# Nanobody contacts on the helices of an ATP-cone protein

The site on this ATP-cone domain-containing protein from Candidatus Saccharibacteria poses a problem of mixed chemistry. Its largely helical surface sets glutamate and arginine beside valine, leucine and tyrosine, so a binder must cover nonpolar groups without stranding nearby charges. The binder here was a nanobody (VHH), numbered sequentially along its chain rather than by an antibody scheme.

Target sequence: MVDTMLVKRGGGLEAYDPAKLRSSLAAACKSVRAPEGEAETSAALAVARVERWLMGRPEVTTADIRRKAAEALVVYNPEAAYIYQQHKNIS

Starting nanobody: DVQLQESGGGLVQAGGSLRLSCAASGSVSSFDAMGWWRQAPGKEREFVARIIMSRYPSLADSVKGRFTISIDSAENTLALQMNRLKPEDTAVYYCFADRGSDYWGQGTQVTVSS

Structure prediction before any mutation:
Amino acid sequence: MVDTMLVKRGGGLEAYDPAKLRSSLAAACKSVRAPEGEAETSAALAVARVERWLMGRPEVTTADIRRKAAEALVVYNPEAAYIYQQHKNIS
Amino acid sequence: DVQLQESGGGLVQAGGSLRLSCAASGSVSSFDAMGWWRQAPGKEREFVARIIMSRYPSLADSVKGRFTISIDSAENTLALQMNRLKPEDTAVYYCFADRGSDYWGQGTQVTVSS
């Protein structure tokens, strides 16, 4: 279990949400036409890589998680990783 | 520990074919992903092809229609069939495997002459 807190741009804290991250990564995969099963598998594997990085880190910035998620997704879907990095559905 | 060994590289004329193989010290089906990356002199290493969970293959746009990635479970190898080779395909080709950690082969040279 990962208990990391995210430090938002304004200094507030938010608990890390693996389901939110997984959904964002799967959406990036689908946006480049990965089939549903492949998109979900790629997202799950990328989240696992991010969580290994998060272990032992009580706090990280939202920018850090986003960068690490993009790096993780490159392993499985480089095109989706590019889209994820270039466009944010988070505002 | 995982060891990867590439073979099948060499010199070929444009339009020719080569088949690269990657032998793994563990079962190729045990990896979350396996694939091929390449690096030409003076350039960054670039994605060529990968297969996720031995099930979901994908190739870079620059090689689609010319290259095929596959797993041979009987031989316990990852293969890259390269057809209609172009001089631009000249590079060192690296086998890559993911199982919690990143594992790389030593690379095999592919040279395509015009």
């Amino acid at each position: 279990m990962v208990d990391t807190m995210l430090v938002k741009r304004g200094g507030g804290l938010e608990a890390y949400d693996p389901a939110k991250l997984r959904s964002s990564l799967a959406a990036a995969c689908k946006s480049v036409r990965a089939p549903e099963g492949e998109a979900e598998t790629s997202a799950a594997l990328a989240v696992a890589r991010v969580e290994r990085w998060l272990m032992g880190r009580p706090e990280v910035t939202t920018a850090d998680i986003r960068r690490k998620a993009a790096e993780a997704l490159v392993v499985y879907n480089p095109e989706a990783a590019y889209i994820y990095q270039q466009h944010k559905n988070i505002s | 520990d995982v060891q990867l060994q590439e073979s099948g590289g060499g010199l070929v004329q444009a339009g020719g074919s080569l088949r690269l193989s990657c032998a793994a010290s563990g079962s190729v089906s045990s990896f979350d992903a396996m694939g091929w990356w390449r690096q030409a002199p003076g350039k960054e290493r670039e994605f060529v092809a990968r297969i996720i969970m031995s099930r979901y293959p994908s190739l870079a746009d620059s090689v689609k229609g010319r290259f095929t990635i596959s797993i041979d479970s009987a031989e316990n190898t990852l293969a890259l069939q390269m057809n209609r080779l172009k001089p631009e395909d000249t590079a060192v080709y690296y086998c890559f495997a993911d199982r919690g950690s990143d594992y790389w082969g030593q690379g095999t040279q592919v040279t395509v002459s015009s």

All structures and outcomes here are computed predictions, and none was checked by experiment. Each design changed the best nanobody so far, called the reference, and was compared with it.

## 1. Y56H

The binder's Tyr56, in CDR2, lay against the target's Gly37 and Glu38. The binder with Y56H was predicted to underperform the reference by a wide margin, and no reliable pose emerged. Glycine leaves a helix backbone exposed, and histidine's smaller, more polar ring may have covered that flat patch poorly.

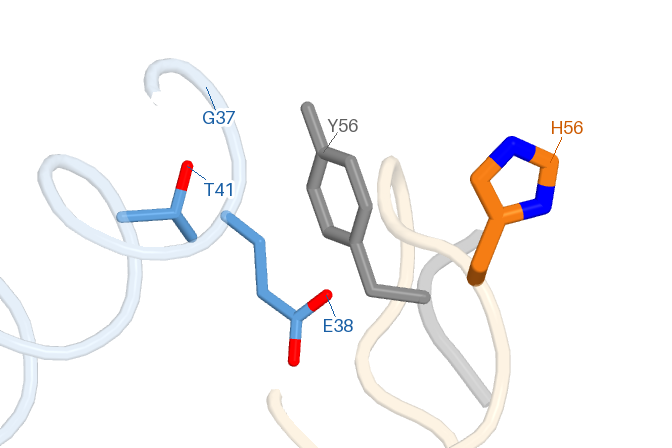
Y56H laid onto the earlier pose near target Gly37, Glu38 and Thr41, with the old side chain gray, the new one orange and target residues blue. The close-ups each come from a single predicted structure, whose polar contacts are dashed; the text follows the consensus of the predictions, so the two can differ.

## 2. I52Y

Ile52, also in the binder's CDR2, rested on the target's Tyr76. Versus the reference, I52Y bound far worse in the prediction, with no dependable placement. A long, rigid ring probably did not fit where a compact aliphatic group had sat.

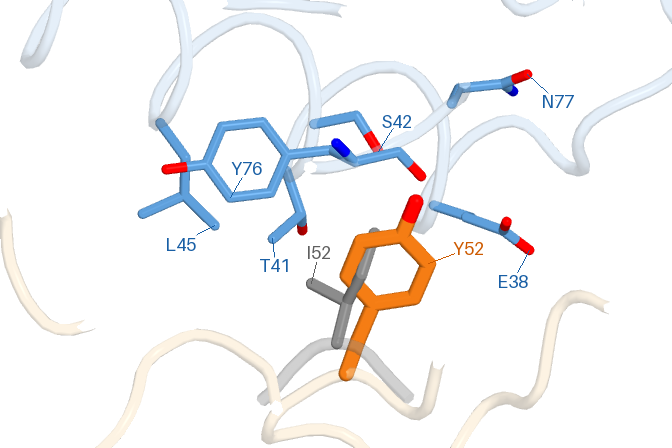
I52Y laid onto the earlier pose among target Thr41, Ser42, Leu45 and Tyr76.

## 3. D32W and I52N

The binder's Asp32, in CDR1, touched target Leu45, while its Ile52 touched target Tyr76. The D32W/I52N variant was expected to show much weaker binding than the reference, and its pose was uncertain. Tryptophan's bulk or asparagine's polarity at a nonpolar contact could each have been responsible.

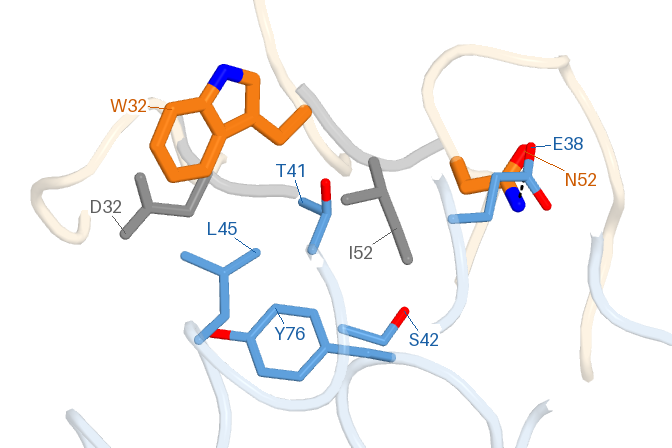
D32W and I52N near target Ser42, Leu45 and Tyr76.

## 4. D102T

Asp102, in the binder's CDR3, formed a salt bridge with the target's Arg49. The D102T variant was a better predicted binder than the reference, and it became the new reference.

Thr102 hydrogen-bonded to the same arginine. Elsewhere, binder Asp61 no longer sat near the like charge of target Glu79, and binder Phe96 eased away from target Val75. Since the binder's Asp98 already paired with Arg49, a neutral partner may have sufficed while reducing the crowding of acids in CDR3.

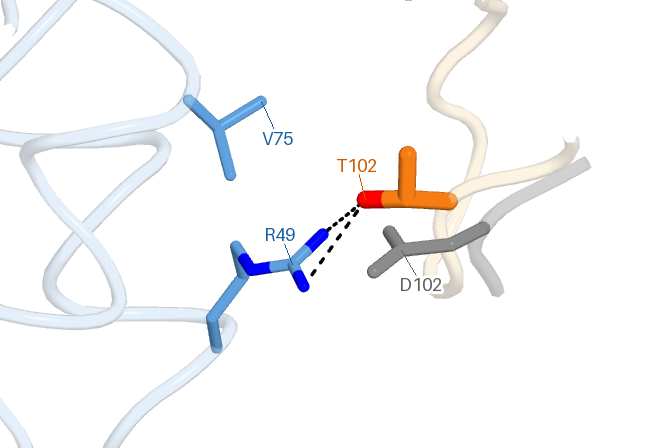
D102T beside target Arg49 and Val75.

## 5. Y56F

In the new reference, binder Tyr56 covered target Gly37, Glu38 and Thr41. The binder with Y56F underperformed the reference in the modelling. Phe56 kept Glu38 and Thr41 but lost Gly37, suggesting that the hydroxyl extended the ring's reach or helped to seat it.

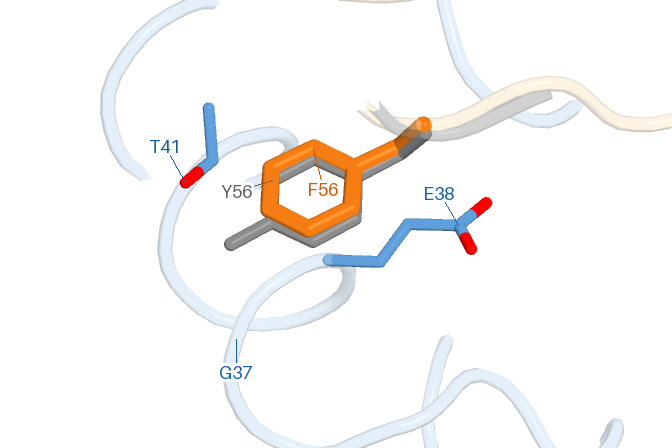
Y56F against target Gly37, Glu38 and Thr41.

## 6. R50H and D98E

The binder's Arg50, in CDR2, salt-bridged to target Glu38, touched target Tyr76 and hydrogen-bonded to its backbone. Its Asp98, in CDR3, salt-bridged to target Arg49, lay against Val75 and Tyr76, and hydrogen-bonded to that tyrosine. Versus the reference, R50H with D98E was computed to bind far worse.

No trustworthy pose was found. Histidine lacks arginine's reach and dependable charge, and glutamate holds its carboxylate farther out than aspartate, so either could have broken this polar network.

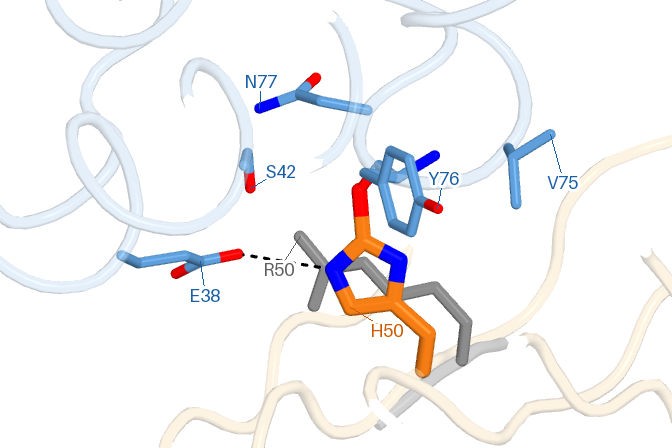
R50H near target Glu38, Ser42 and Tyr76.

## 7. I52R

This change put arginine in place of the binder's Ile52, which leaned on target Tyr76. The I52R variant was predicted to show much weaker binding than the reference and could not be placed with confidence. Although target Glu38 was nearby, a long, charged side chain apparently did not suit the space.

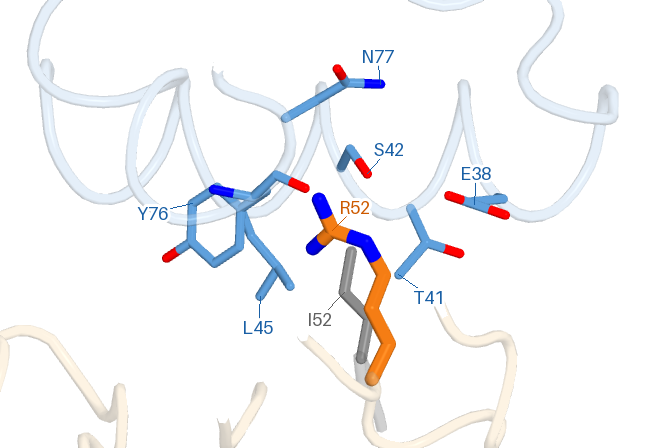
I52R laid onto the earlier pose among target Glu38, Ser42, Leu45 and Tyr76.

## 8. M53S

The binder's Met53, in CDR2, only grazed target Thr41 in this reference. The M53S variant was a worse modelled binder than the reference. Ser53 brushed Thr41 and Leu45 of the target, so the contacts explained little, though losing nonpolar bulk may have mattered.

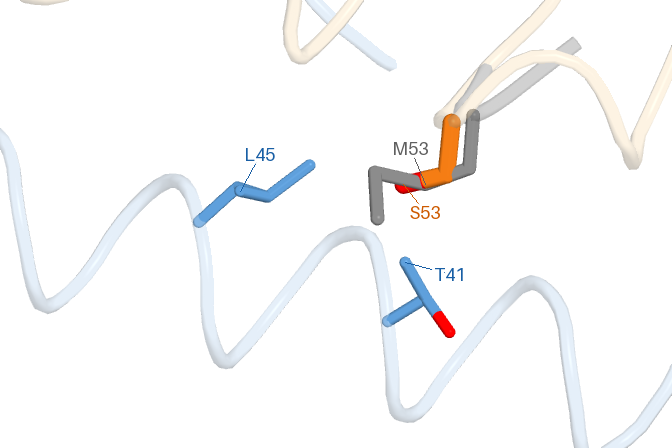
M53S beside target Thr41 and Leu45.

## 9. I52L and M53K

These changes replaced neighbors in the binder's CDR2: Ile52, on target Tyr76, and Met53, at the edge of target Thr41. The binder with I52L and M53K was predicted to fall far short of the reference, and it had no convincing pose. Leucine altered the branching and lysine introduced a charge near target Leu45, but this design could not separate their effects.

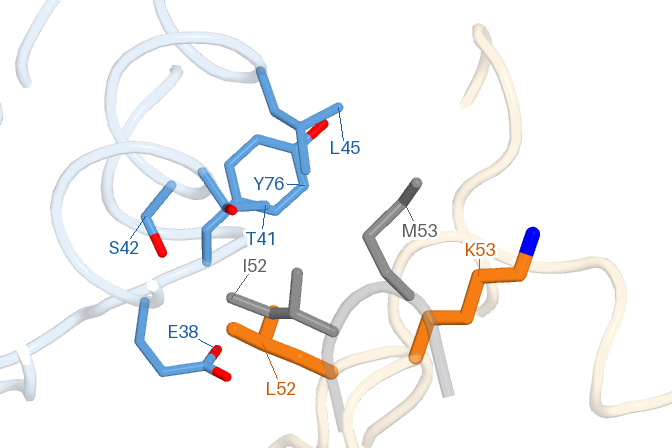
I52L and M53K near target Thr41, Leu45 and Tyr76.

## 10. A33L

Ala33, in the binder's CDR1, set its methyl group against target Tyr76. Versus the reference, A33L was expected to bind far worse, and the complex was not confidently resolved. Leucine is also nonpolar, so the likelier problem was a lack of room beside the tyrosine.

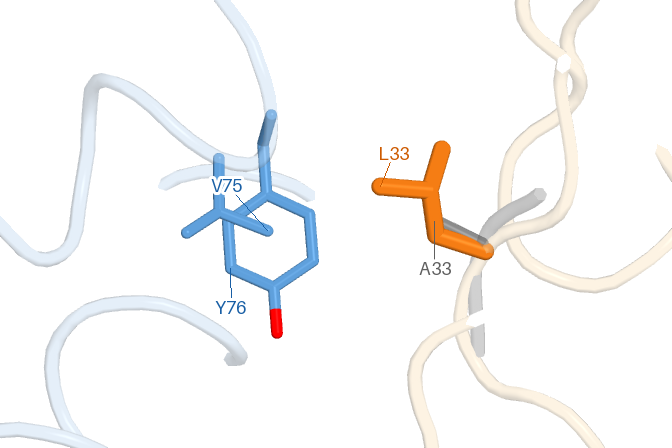
A33L facing target Val75 and Tyr76.

## 11. S58R

The binder's Ser58, in CDR2, made only glancing contact with target Glu38. The S58R variant showed stronger predicted binding than the reference and replaced it, carrying D102T along.

Arg58 formed a salt bridge with Glu38 and lay against Ala34 in the adjoining target loop. Binder Ile52 also gained contact with target Ser42, although binder Asp61 again approached target Glu79. Arginine's length and charge probably let it use a surface that serine could hardly reach.

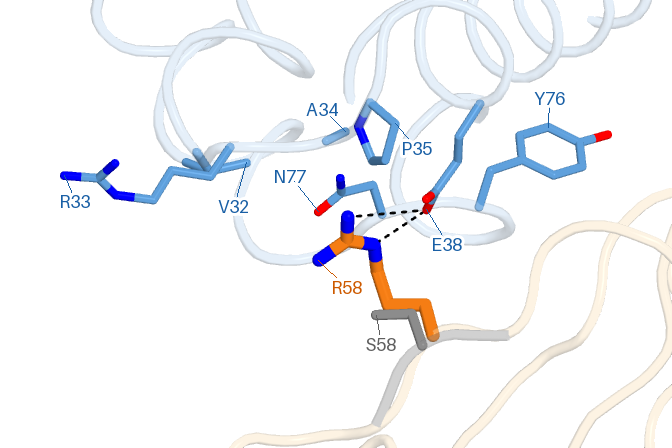
S58R near target Ala34, Pro35 and Glu38.

## 12. S101D

Ser101, in the binder's CDR3, scarcely reached target Arg49. The S101D variant was about as good a predicted binder as the reference, and the change was not kept.

Asp101 salt-bridged to target Arg52, and the backbone of binder Gly100 gained a hydrogen bond to Arg49. These bonds may only have repaid the cost of taking charged groups out of water.

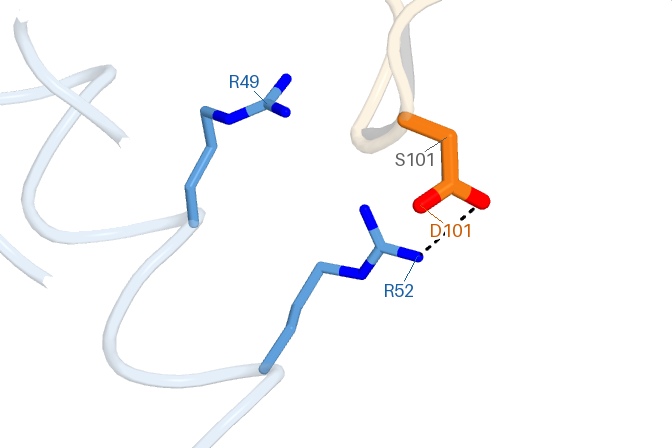
S101D beside target Arg49 and Arg52.

## 13. Y56E and F96I

Binder Tyr56 covered target Gly37, Glu38 and Thr41, while binder Phe96, in CDR3, just brushed target Val75. The binder with Y56E and F96I greatly underperformed the reference in the prediction.

Glu56 held no steady contact, and Ile96 remained marginal. Binder Arg55 gained a hydrogen bond to target Thr41, but binder Asp98 shifted its packing from target Tyr76 to Arg49, and binder Ile52 left target Ser42. Trading a ring for an acid beside Glu38 was a plausible cause, though F96I may have contributed.

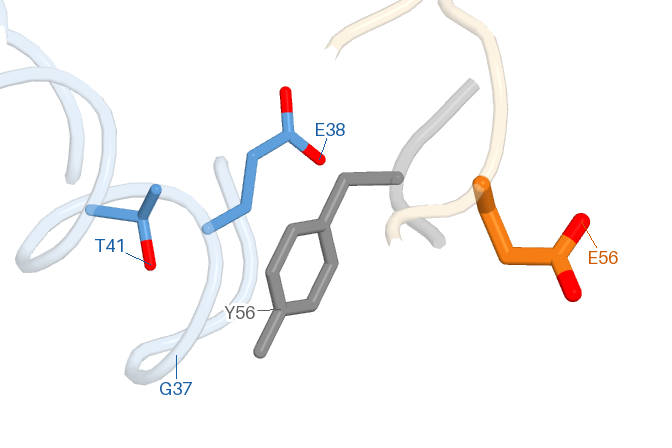
Y56E near target Gly37, Glu38 and Thr41.

## 14. Y56Q

Here glutamine replaced the binder's Tyr56 over target Gly37, Glu38 and Thr41. Versus the reference, Y56Q was modelled to bind far worse, without a reliable pose. Glutamine is uncharged, so the result suggested that losing the broad ring was costly even without electrostatic repulsion.

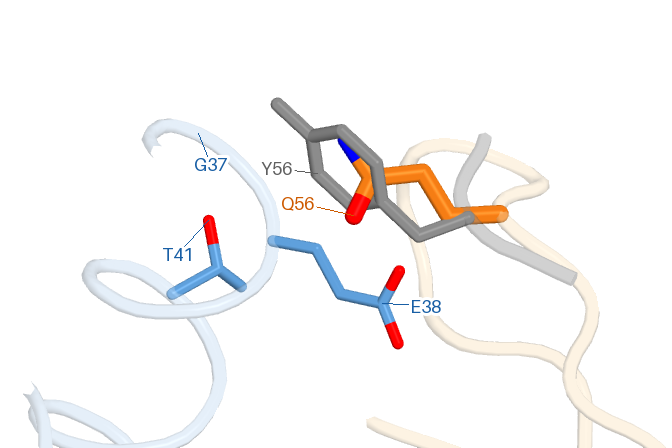
Y56Q near target Gly37, Glu38 and Thr41.

## 15. M53F and R58N

In this reference, binder Met53 lay on target Leu45, and binder Arg58 touched target Ala34 while pairing with Glu38. The M53F/R58N variant was expected to show much weaker binding than the reference, and its placement was uncertain. Asparagine could not supply the salt bridge, and phenylalanine may have crowded the target helix. Neither change was tried alone.

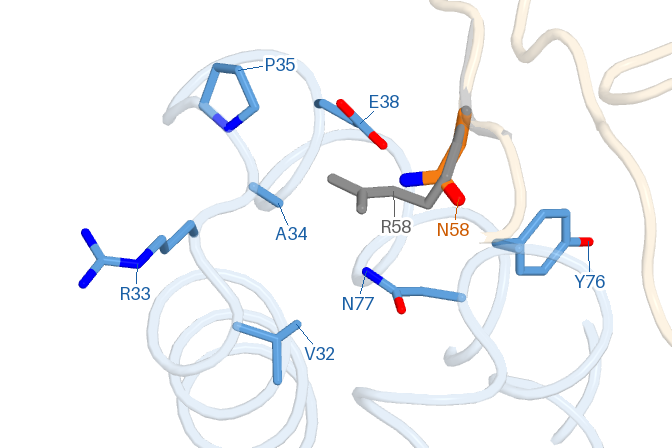
R58N laid onto the earlier pose near target Ala34, Pro35 and Glu38.

## 16. A33F and G100R

Binder Ala33 touched target Tyr76, and the backbone of binder Gly100, in CDR3, hydrogen-bonded to target Arg52. The A33F/G100R variant was a far worse predicted binder than the reference, with no credible pose. Bulk at position 33 fitted the pattern of A33L, but an arginine facing the target's arginines could also have hurt.

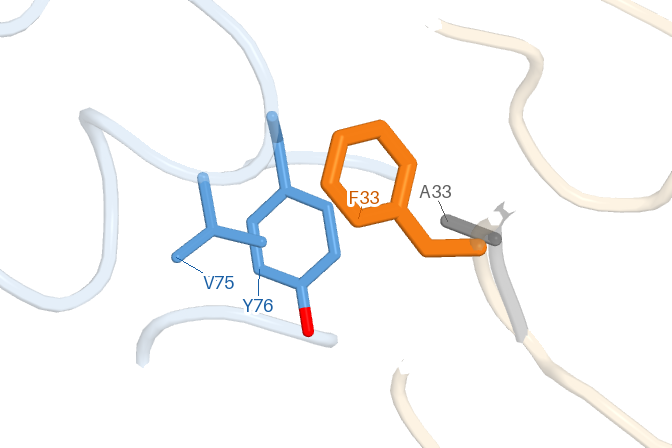
A33F facing target Val75 and Tyr76.

## 17. D32E and D98E

These changes lengthened the binder's Asp32, on target Leu45, and its Asp98, which linked target Arg49, Val75 and Tyr76. The binder with D32E and D98E was computed to underperform the reference badly.

Glu32 still touched Leu45. Glu98 kept the Arg49 salt bridge and lay against Arg49 and Val75, but lost both its packing and its hydrogen bond with Tyr76. That loss suggested the extra methylene spoiled the geometry, although D32E could not be ruled out.

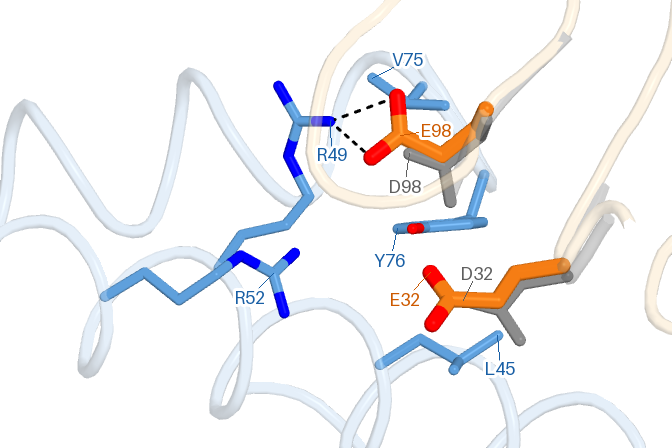
D32E and D98E near target Leu45, Arg49, Val75 and Tyr76.

## 18. I52L and M53I

Binder Ile52 touched target Ser42 and Tyr76, and binder Met53 touched target Leu45. Versus the reference, I52L with M53I was predicted to bind better, and both changes entered the new reference.

Leu52 reached across the target's Thr41, Ser42, Leu45 and Tyr76. Ile53 settled on Thr41, which binder Tyr56 no longer touched. The pair probably fitted the helix more closely, and the credit belonged to them jointly. The contrast with design 9 pointed to lysine as the problem there, although that design also lacked Arg58.

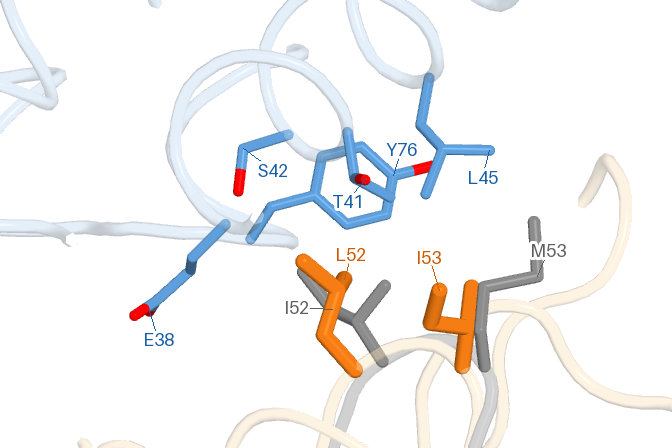
I52L and M53I among target Thr41, Ser42, Leu45 and Tyr76.

## 19. Y56W and S101D

Binder Tyr56 now lay on target Gly37 and Glu38, and binder Ser101 skimmed target Arg49. The Y56W/S101D variant was expected to show weaker binding than the reference and was not kept.

Trp56 added contact with target Pro35, and Asp101 paired with target Arg52. Binder Arg50 regained packing against target Tyr76, but binder Leu52 lost Ser42, Leu45 and Tyr76. Because S101D alone had been neutral in an earlier reference, the larger ring was the likelier cause, perhaps by shifting CDR2.

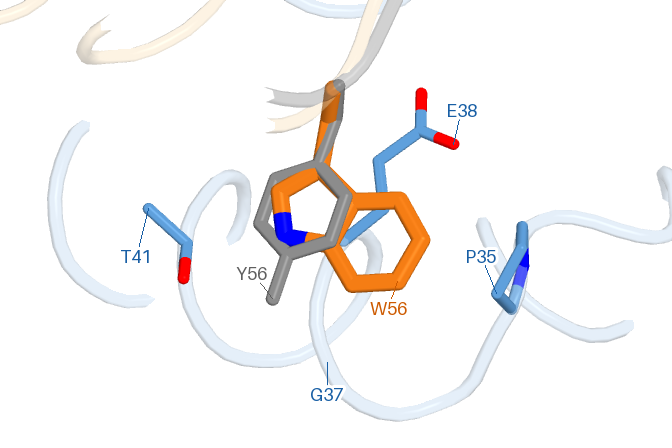
Y56W over target Pro35, Gly37 and Glu38.

## The final design and what the target wants

The best design overall was design 18, carrying I52L, M53I, S58R and D102T. It was predicted to bind far better than the starting nanobody, with a confidently modelled interface.

Final sequence: DVQLQESGGGLVQAGGSLRLSCAASGSVSSFDAMGWWRQAPGKEREFVARILISRYPRLADSVKGRFTISIDSAENTLALQMNRLKPEDTAVYYCFADRGSTYWGQGTQVTVSS

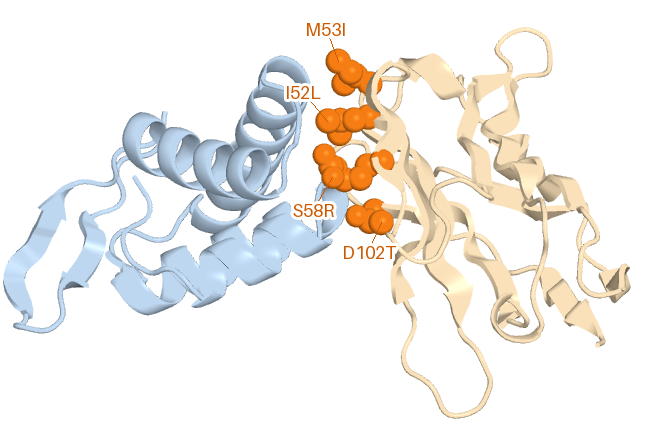
The whole final complex, with the target pale blue, the binder pale orange and the side chains that differ from the start as orange spheres.

The predictions favored a close fit around the target's Tyr76, with a small alanine at binder position 33 and medium-sized aliphatic residues at 52 and 53, best as leucine and isoleucine together. Over target Gly37 and Glu38, they favored a broad aromatic ring at binder position 56, where tyrosine led every alternative tried. The binder's framework residues Trp37 and Phe47 covered target Val74 and Pro78, but were never varied.

Among polar contacts, the predictions favored arginines at binder positions 50 and 58 for target Glu38, and a short aspartate at 98 to join target Arg49 and Tyr76. Neutral threonine suited position 102, while Gly100 offered its backbone to target Arg52. The support for Arg50, Asp98 and Gly100, as for Asp32 on target Leu45, came only from their contacts and from paired changes.

The predictions argued against bulk at binder position 33, aromatic or charged residues at 52, serine and probably lysine at 53, and smaller polar residues at 56. An added salt bridge from position 101 brought no predicted gain, and additional contacts at the margin did not compensate when packing around the target's Tyr76 was lost.